A minibinder against a Variovorax response regulator

The target, a response regulator from Variovorax or possibly one domain of it: DAVPPEPPQFAPAPLAGLRCLVVDDDPAILEGTRTLLAQWGCQVDCVTTGAEAIARLGGGGVRYDAVLCDLQLAGDDDGVNVLDAAKRLQPDALAVLVSGATGPDVLQRLRQGGVMLLTKPVAPAKLRALLTTRRQVAAS

The starting minibinder, 65 residues long: DRPYTIESVIREFKKRGFKDPVAIQRMGDREFVMFESPDKTVYLVNIYEENGKSKLRIFRFRDNQ

Co-folded model of the target and the binder:
């Protein structure tokens, strides 16, 4: 059936109270992302390494609504591995991979599902839309 | 009424000039399809069932300059 051409536009769902984990080894990116999410009322934890991200996900203290992780992390880990761990440790959290570019091998790894891709530079509208999916499920 | 599906939503949006969706996701018992228009407006379509009826909810997002 047809989608109405101009359905009533709802105000964006409020994001206040969503708990987000942001993982990026670049402090400027972390600060920019944190500021944006905080403007929407999210509670944000920022870490710079995959190991600390995994420790927070598995430590039993915080349940996250969303995990945003850069594909390219310093050292021996990458964002796909962190988000695979997030899917195992906190399966209700929205898992988002942030990347400047993706090749076929990264896309193939994502085909198993459960991880959303955002390309850099991160458009606020896309990020807000993704977080709204989590809010819609939680509000049910 | 026919139930809404991811396929029917995509078909209708493409009929109106949208390209392929930028994201498709299932989360819980809900399905989501995201489209971006050429002017960078983002549409998030939530497909769900309530009281035995198939429903849509559509959100619109724009970057505030």
């Amino acid at each position: 059936d047809a989608v109405p051409p101009e359905p009533p536009q709802f105000a964006p769902a409020p994001l206040a109270g969503l708990r987000c984990l942001v993982v990026d080894d670049d402090p400027a990116i972390l600060e920019g992302t944190r500021t944006l999410l905080a403007q929407w009322g999210c509670q944000v934890d920022c870490v710079t390494t995959g190991a600390e991200a995994i420790a927070r996900l598995g430590g039993g203290g915080v349940r996250y609504d969303a995990v945003l992780c850069d594909l390219q992390l310093a050292g021996d880990d990458d964002g796909v591995n962190v988000l695979d761990a997030a899917k195992r440790l906190q399966p209700d959290a929205l898992a988002v991979l942030v990347s400047g570019a993706t090749g076929p091998d990264v896309l193939q790894r994502l085909r198993q599902g459960g991880v959303m891709l955002l390309t850099k530079p991160v458009a606020p509208a896309k990020l807000r839309a993704l977080l709204t999916t989590r809010r819609q499920v939680a509000a049910s | 009424d026919r139930p809404y599906t991811i396929e029917s939503v995509i078909r209708e949006f493409k009929k109106r000039g949208f390209k392929d969706p930028v994201a498709i996701q299932r989360m819980g018992d809900r399905e989501f399809v995201m489209f971006e228009s050429p002017d960078k407006t983002v549409y998030l379509v939530n497909i769900y069932e309530e009281n035995g009826k198939s429903k849509l909810r559509i959100f619109r997002f724009r970057d505030n300059q």

All structures and binding effects here were computed rather than measured, and may be mistaken.

The site centred on the target helix running from Pro124 to Val137, where Ala125, Ala129, Thr132 and Thr133 offered a face of small side chains. The binder laid its four-stranded sheet against this helix, with Met27, Phe32, Met34, Val42, Leu44, Phe59 and Phe61 in contact. Its first strand also reached Met116 on a target strand, and its helix lay beside the target's proline-rich N-terminal tail. Each mutant was made from the running best, initially the starting design, and all changes were to the binder.

Mutant 1. Once arginine 2 to tyrosine, phenylalanine 59 to tyrosine and phenylalanine 61 to tyrosine were in the sequence, predicted affinity was lower. On the binder's fourth strand, Phe59 had rested on target Thr132 and Gln136, and Phe61 on target Ala125, Arg128, Ala129 and Thr132. Binder Arg2, in a loop, had no steady partner. Tyrosine adds a hydroxyl that is costly to bury unpaired, a possible cause, but the mutant could not be placed reliably on the target, so its contacts were unknown.

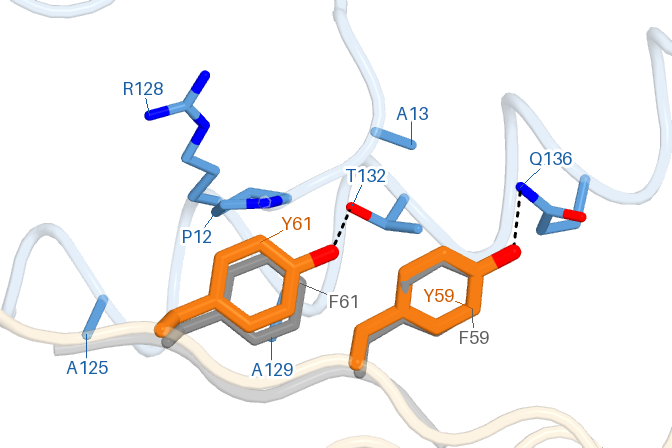
Phenylalanines 59 and 61 to tyrosine near target Ala125, Arg128, Ala129, Thr132 and Gln136, with old side chains gray, new ones orange and target residues blue. The close-ups each come from a single predicted structure, whose polar contacts are dashed; only those that persist from model to model count as bonds in the text.

Mutant 2. With glutamate 12 to alanine, phenylalanine 59 to arginine and aspartate 63 to asparagine, the binder was predicted to grip the target less well. Arg59 lay against target Gln9, giving up the ring's contacts with target Thr132 and Gln136, and binder Phe32 lost target Val137. Ala12, on the binder's helix, met target Pro4, while binder Arg11 gained a salt bridge to target Asp1. Asn63, in a loop, kept the hydrogen bond to the backbone of target Ala125 but lost target Pro124. Poorer packing along the target helix probably outweighed the gains on the tail.

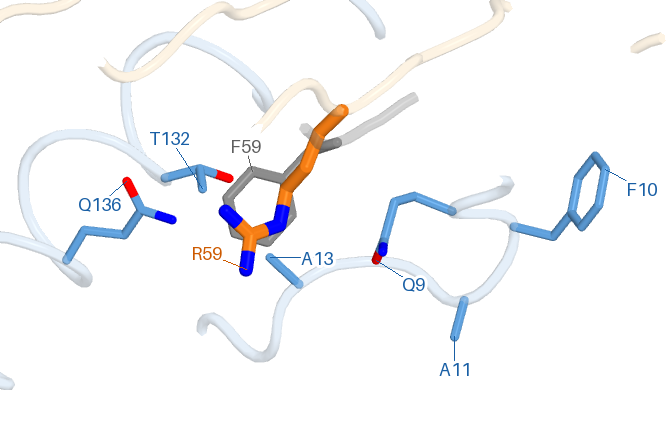
Phenylalanine 59 to arginine, with target Gln9, Phe10, Thr132 and Gln136.

Mutant 3. The changes were methionine 34 to lysine, glutamate 36 to leucine and phenylalanine 61 to tyrosine; predicted binding was greatly weakened relative to the running best. On the binder's second strand, Met34 had covered target Ala129 and Leu130, and Glu36 had formed a salt bridge with target Lys126. No dependable complex emerged. Putting a charge over a nonpolar patch and removing a charge pair could both have hurt, as could the new hydroxyl.

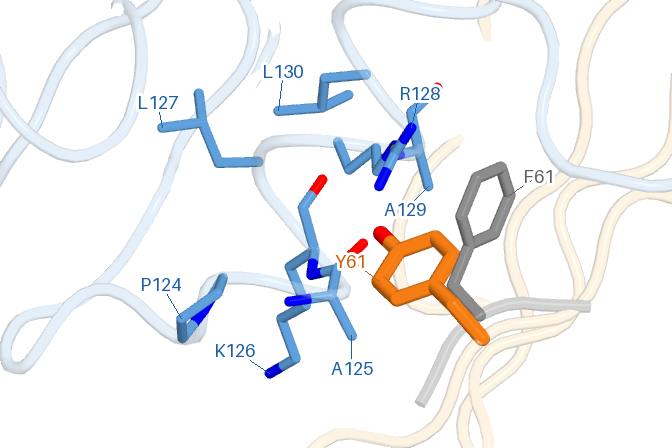
Phenylalanine 61 to tyrosine, overlaid on the earlier design's pose, with target Pro124 through Leu130.

Mutant 4. When methionine 34 to glutamine, glutamate 36 to phenylalanine and phenylalanine 61 to valine were introduced, modelled binding weakened. The binder's placement was uncertain, leaving only chemical inference. Glutamine is more polar than the methionine that had lain on target Leu130, phenylalanine cannot form a salt bridge with target Lys126, and valine was probably too short to span target Ala125 to Thr132.

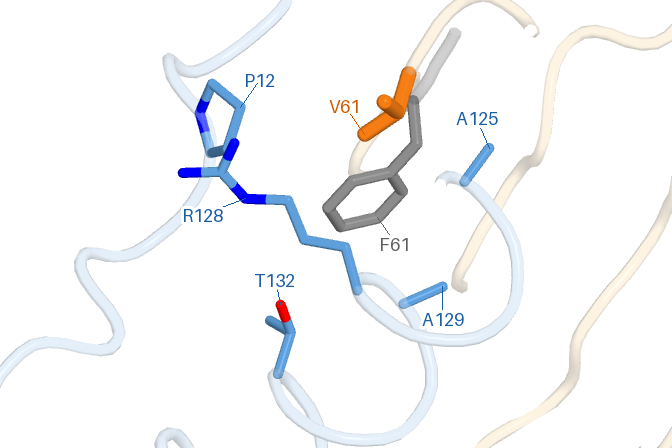
Phenylalanine 61 to valine, overlaid on the earlier design's pose, with target Ala125, Arg128, Ala129 and Thr132.

Mutant 5. For arginine 16 to lysine, phenylalanine 59 to leucine and phenylalanine 61 to tyrosine, the prediction was that binding went sharply down. Arg16, on the binder's helix, had leaned on target Pro5, and the two rings had shared target Thr132. Shrinking one and making the other more polar may have loosened that hold, though there was no trustworthy structure to confirm it.

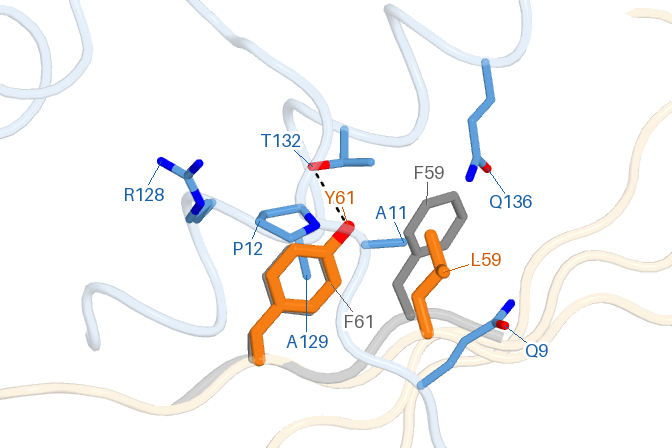
Phenylalanine 61 to tyrosine and phenylalanine 59 to leucine, with target Arg128, Ala129, Thr132 and Gln136.

Mutant 6. Once glutamate 12 to leucine, leucine 44 to tyrosine and aspartate 63 to glutamate were in place, computed affinity was much lower. Leu44, on the binder's third strand, had sat mid-interface against target Ala129, Thr132 and Thr133. The new contacts could not be established, but tyrosine may have been too bulky there. The longer Glu63 may also have disturbed the hydrogen bond to target Ala125, whereas binder Glu12 had only grazed target Val3.

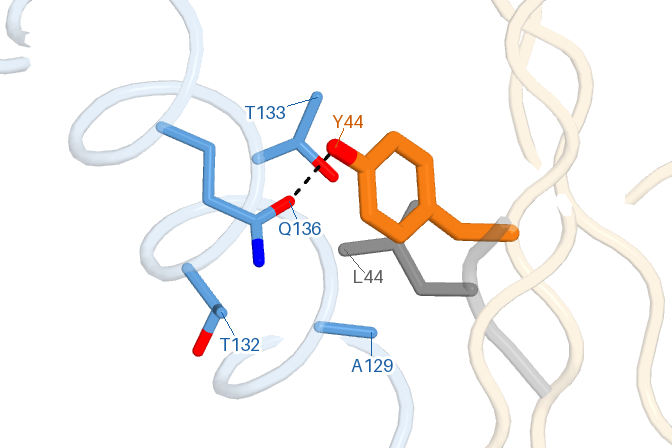
Leucine 44 to tyrosine, with target Ala129, Thr132, Thr133 and Gln136.

Mutant 7. With arginine 2 to methionine, leucine 44 to phenylalanine and phenylalanine 59 to leucine, the binder's expected grip was far worse. Besides altering a free loop residue, this swapped the leucine and phenylalanine that both touched target Thr132, and no clear binding arrangement remained. Both positions stayed hydrophobic, which suggested that shape mattered as well as greasiness.

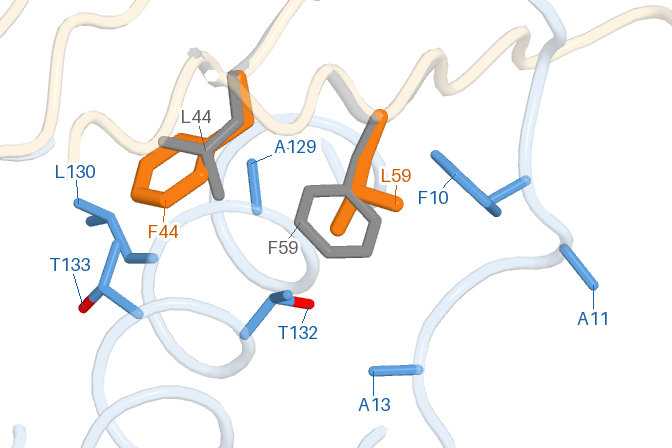
Phenylalanine 59 to leucine and leucine 44 to phenylalanine, overlaid on the earlier design's pose, with target Ala129, Leu130, Thr132 and Thr133.

Mutant 8. This one carried glutamate 12 to aspartate, phenylalanine 32 to methionine and phenylalanine 59 to tryptophan; modelled binding fell far below the running best. Phe32, on the binder's second strand, had covered target Thr133, Gln136 and Val137. Flexible methionine lacks that flat face, and tryptophan may have crowded the space by target Gln136. The complex was too uncertain to test either idea.

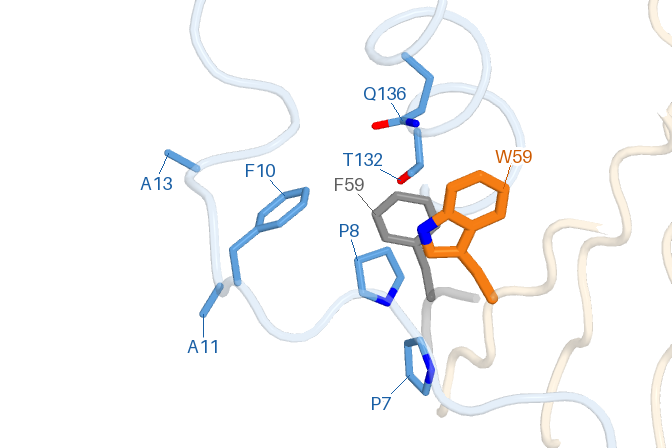
Phenylalanine 59 to tryptophan, with target Pro8, Phe10, Thr132 and Gln136.

Mutant 9. When isoleucine 58 to methionine, phenylalanine 59 to leucine and phenylalanine 61 to tryptophan were introduced, predicted binding weakened greatly. All lay on the binder's fourth strand, where Ile58 had only brushed target Val3, Pro7 and Pro8. The mutant found no convincing position. Resizing the two rings on the target helix seemed the likelier cause, although no change was tested alone.

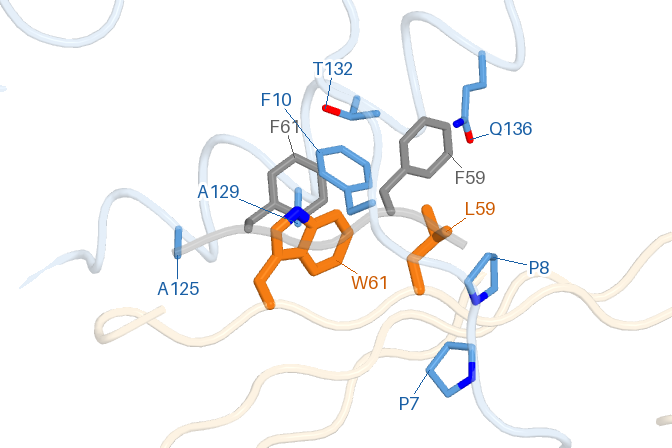
Phenylalanine 61 to tryptophan and phenylalanine 59 to leucine, with target Ala125, Ala129, Thr132 and Gln136.

Mutant 10. For arginine 30 to lysine, phenylalanine 59 to asparagine and aspartate 63 to asparagine, computed binding was steeply down. Arg30, on the binder's second strand, had made only glancing contact with target Gln136 and Ser140, and the change at binder position 63 preserved size. Suspicion therefore fell on small, polar Asn59 as a poor substitute for a ring against target Thr132 and Gln136, though the new geometry was unresolved.

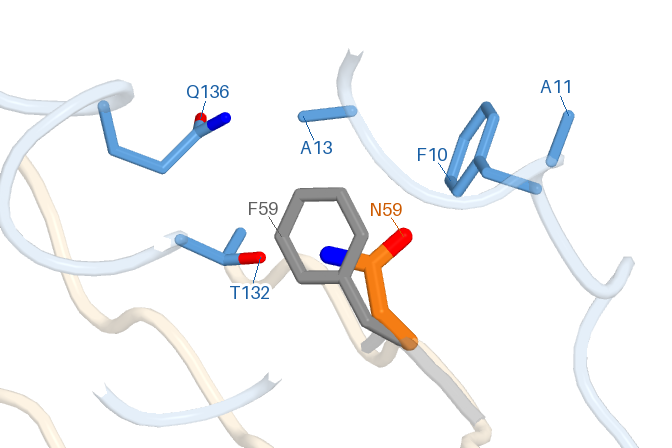
Phenylalanine 59 to asparagine, overlaid on the earlier design's pose, with target Ala13, Thr132 and Gln136.

Mutant 11. Once tyrosine 4 to phenylalanine, glutamate 12 to aspartate and phenylalanine 61 to leucine were in the sequence, expected affinity was much lower. Binder Tyr4, in a loop, and Glu12 had merely skimmed target Ala2 and Val3, respectively. Leucine may have failed to replace the broad contact of binder Phe61 across two turns of the target helix, but the mutant had no reliable placement to inspect.

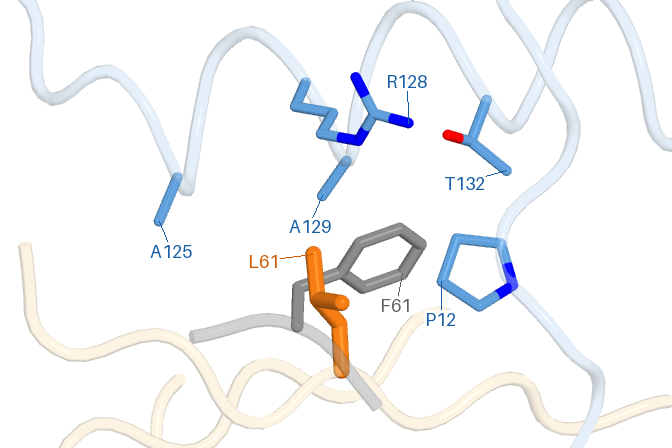
Phenylalanine 61 to leucine, with target Ala125, Arg128, Ala129 and Thr132.

Mutant 12. With glutamate 12 to alanine, glutamine 25 to isoleucine and arginine 62 to threonine, the binder was predicted to grip the target far better. On the first strand, Ile25 met target Met116 as glutamine had, but offered that nonpolar side chain a hydrocarbon partner. Ala12 settled onto target Val3, which glutamate had only grazed, and binder Arg30 gained contact with target Val137. Thr62, in a loop, scarcely reached target Ala125, like the arginine before it. Better hydrophobic matching plausibly explained the gain, though the credit could not be divided. All three changes were carried forward in the new running best.

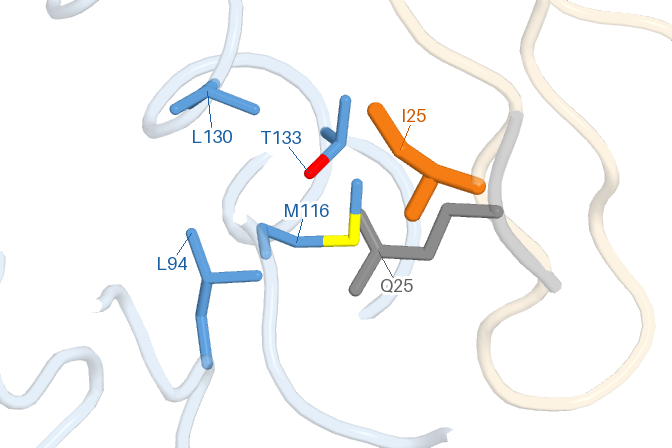
Glutamine 25 to isoleucine, with target Leu94, Met116, Leu130 and Thr133.

Mutant 13. The changes were alanine 23 to methionine, glutamate 50 to arginine and aspartate 63 to asparagine; predicted binding improved relative to the running best. Ala23, on the binder's first strand, had lacked a steady partner, whereas the longer methionine reached target Met116 and Leu130, probably enlarging the hydrophobic patch beside binder Ile25. Binder position 50, on the third strand, made no lasting contact either way. Asn63 lost target Pro124 but kept the hydrogen bond to the backbone of target Ala125. That change had also appeared in mutants 2 and 10, so its own effect was unclear. This mutant became the running best, with all three changes kept.

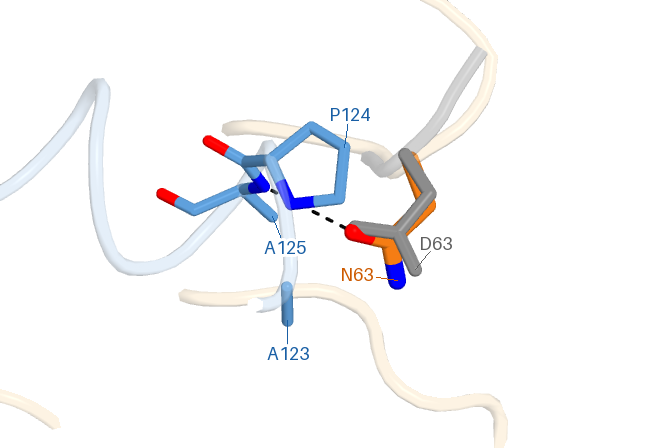
Aspartate 63 to asparagine, with target Ala123, Pro124 and Ala125.

Mutant 14. When arginine 11 to lysine, valine 42 to histidine and phenylalanine 61 to methionine were introduced, modelled binding weakened greatly. On the binder's helix, Lys11 lost arginine's salt bridge to target Asp1. His42, on the third strand, kept target Ala125 but lost Lys126, and Met61 kept target Arg128 and Ala129 but lost Ala125 and Thr132. Binder Arg16, Phe59 and Asn63 also let go of target Pro5, Thr132 and Ala125, respectively, suggesting that a poorer local fit had shifted the wider interface.

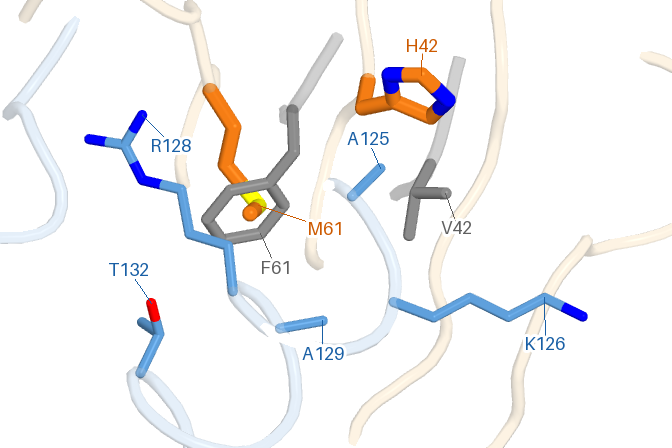
Phenylalanine 61 to methionine and valine 42 to histidine, with target Ala125, Lys126, Arg128, Ala129 and Thr132.

Mutant 15. For phenylalanine 13 to leucine, isoleucine 25 to valine and phenylalanine 59 to leucine, predicted binding was down. Leu13, on the binder's helix, lost the ring's contact with target Val3. Val25 kept target Met116 but traded Leu130 for Thr133. Where binder Phe59 had pressed on target Ala13, Thr132 and Gln136, leucine only brushed target Gln9, Thr132 and Gln136. Each side chain had become smaller, and thinner packing was the likely cost.

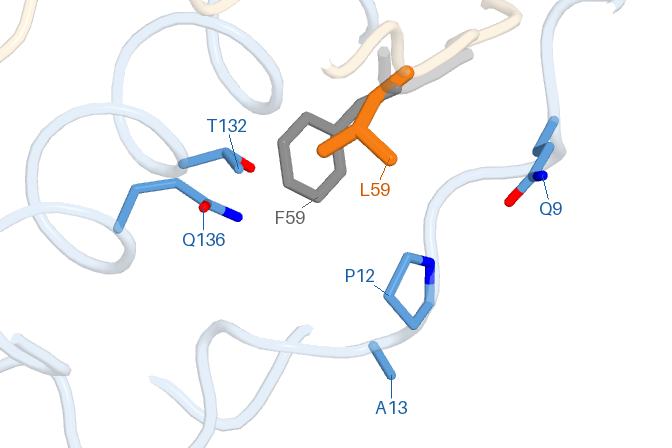
Phenylalanine 59 to leucine, with target Gln9, Ala13, Thr132 and Gln136.

Mutant 16. Once phenylalanine 13 to glutamine, phenylalanine 32 to tyrosine and glutamate 36 to arginine were in place, computed affinity was much lower. No credible complex was obtained. The first two changes added polarity where the binder had covered target Val3 and Val137, which may have hurt. Binder Glu36 hardly touched target Lys126 in the running best, but an arginine there could still have repelled it.

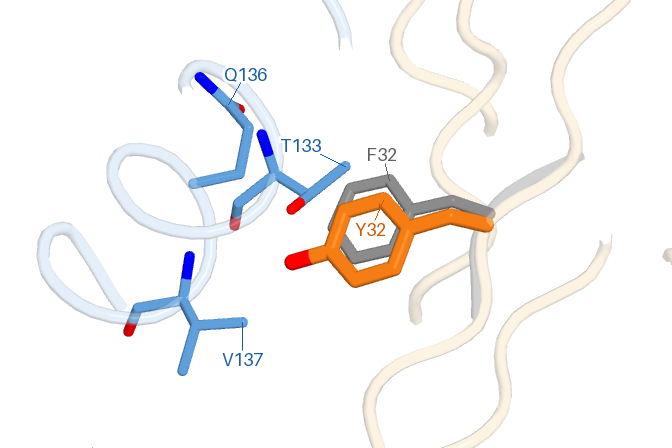
Phenylalanine 32 to tyrosine, overlaid on the earlier design's pose, with target Thr133, Gln136 and Val137.

Mutant 17. With serine 8 to arginine, phenylalanine 32 to tyrosine and phenylalanine 61 to tyrosine, the binder's predicted grip was worse. Tyr61 retained target Ala125, Arg128 and Ala129 and formed a hydrogen bond to Thr132, so a tyrosine here could find a polar partner. Tyr32, however, kept only target Thr133, losing Gln136 and Val137. Binder Arg30 also lost target Val137, and Arg8, on the binder's helix, gave up serine's faint touch on target Val3. The lost packing apparently outweighed the new hydrogen bond.

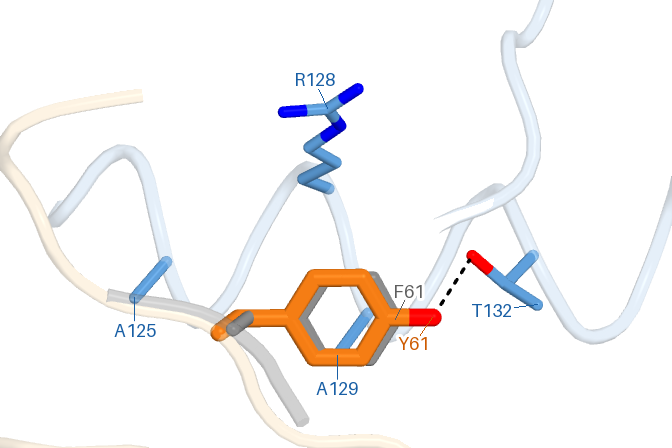
Phenylalanine 61 to tyrosine, with target Ala125, Arg128, Ala129 and Thr132.

The best design overall was mutant 13, which had a confidently modelled interface and was predicted to bind far better than the start. It carried glutamate 12 to alanine, alanine 23 to methionine, glutamine 25 to isoleucine, glutamate 50 to arginine, arginine 62 to threonine and aspartate 63 to asparagine.

Its sequence: DRPYTIESVIRAFKKRGFKDPVMIIRMGDREFVMFESPDKTVYLVNIYERNGKSKLRIFRFTNNQ

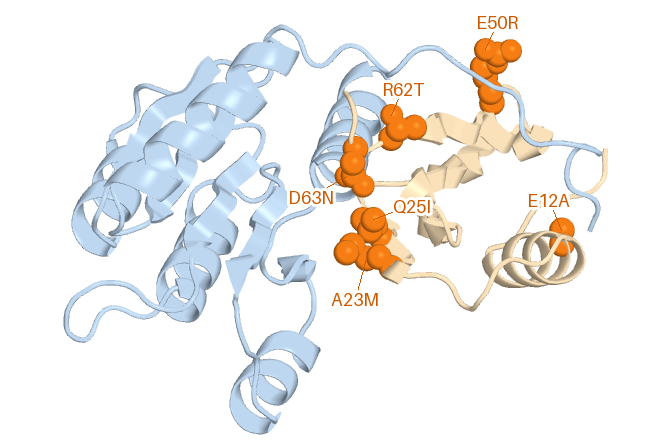
The final complex, with the target pale blue, the binder pale orange and the side chains that differ from the start as orange spheres.

Because changes always came in groups, the lesson at any one position remained an inference. Against the target helix, the predictions favored a closely fitted hydrophobic sheet on the binder: phenylalanines at 32, 59 and 61, leucine at 44, methionines at 27 and 34, and valine at 42. They also favored nonpolar side chains long enough to reach target Met116 and Leu130, as binder Met23 and Ile25 did, and a nonpolar surface for target Val3, to which binder Ala12 and Phe13 contributed. The favored design kept its polar links at the edges, from binder Arg11 to target Asp1, and from binder Arg16 and Asn63 to the backbones of target Pro5 and Ala125.

The predictions went against mutants that resized the three phenylalanines of the sheet or made them more polar, put an aromatic ring at binder position 44, or placed polar side chains at binder positions 13, 34 or 42. They favored preserving the central fit and extending hydrophobic contact around it.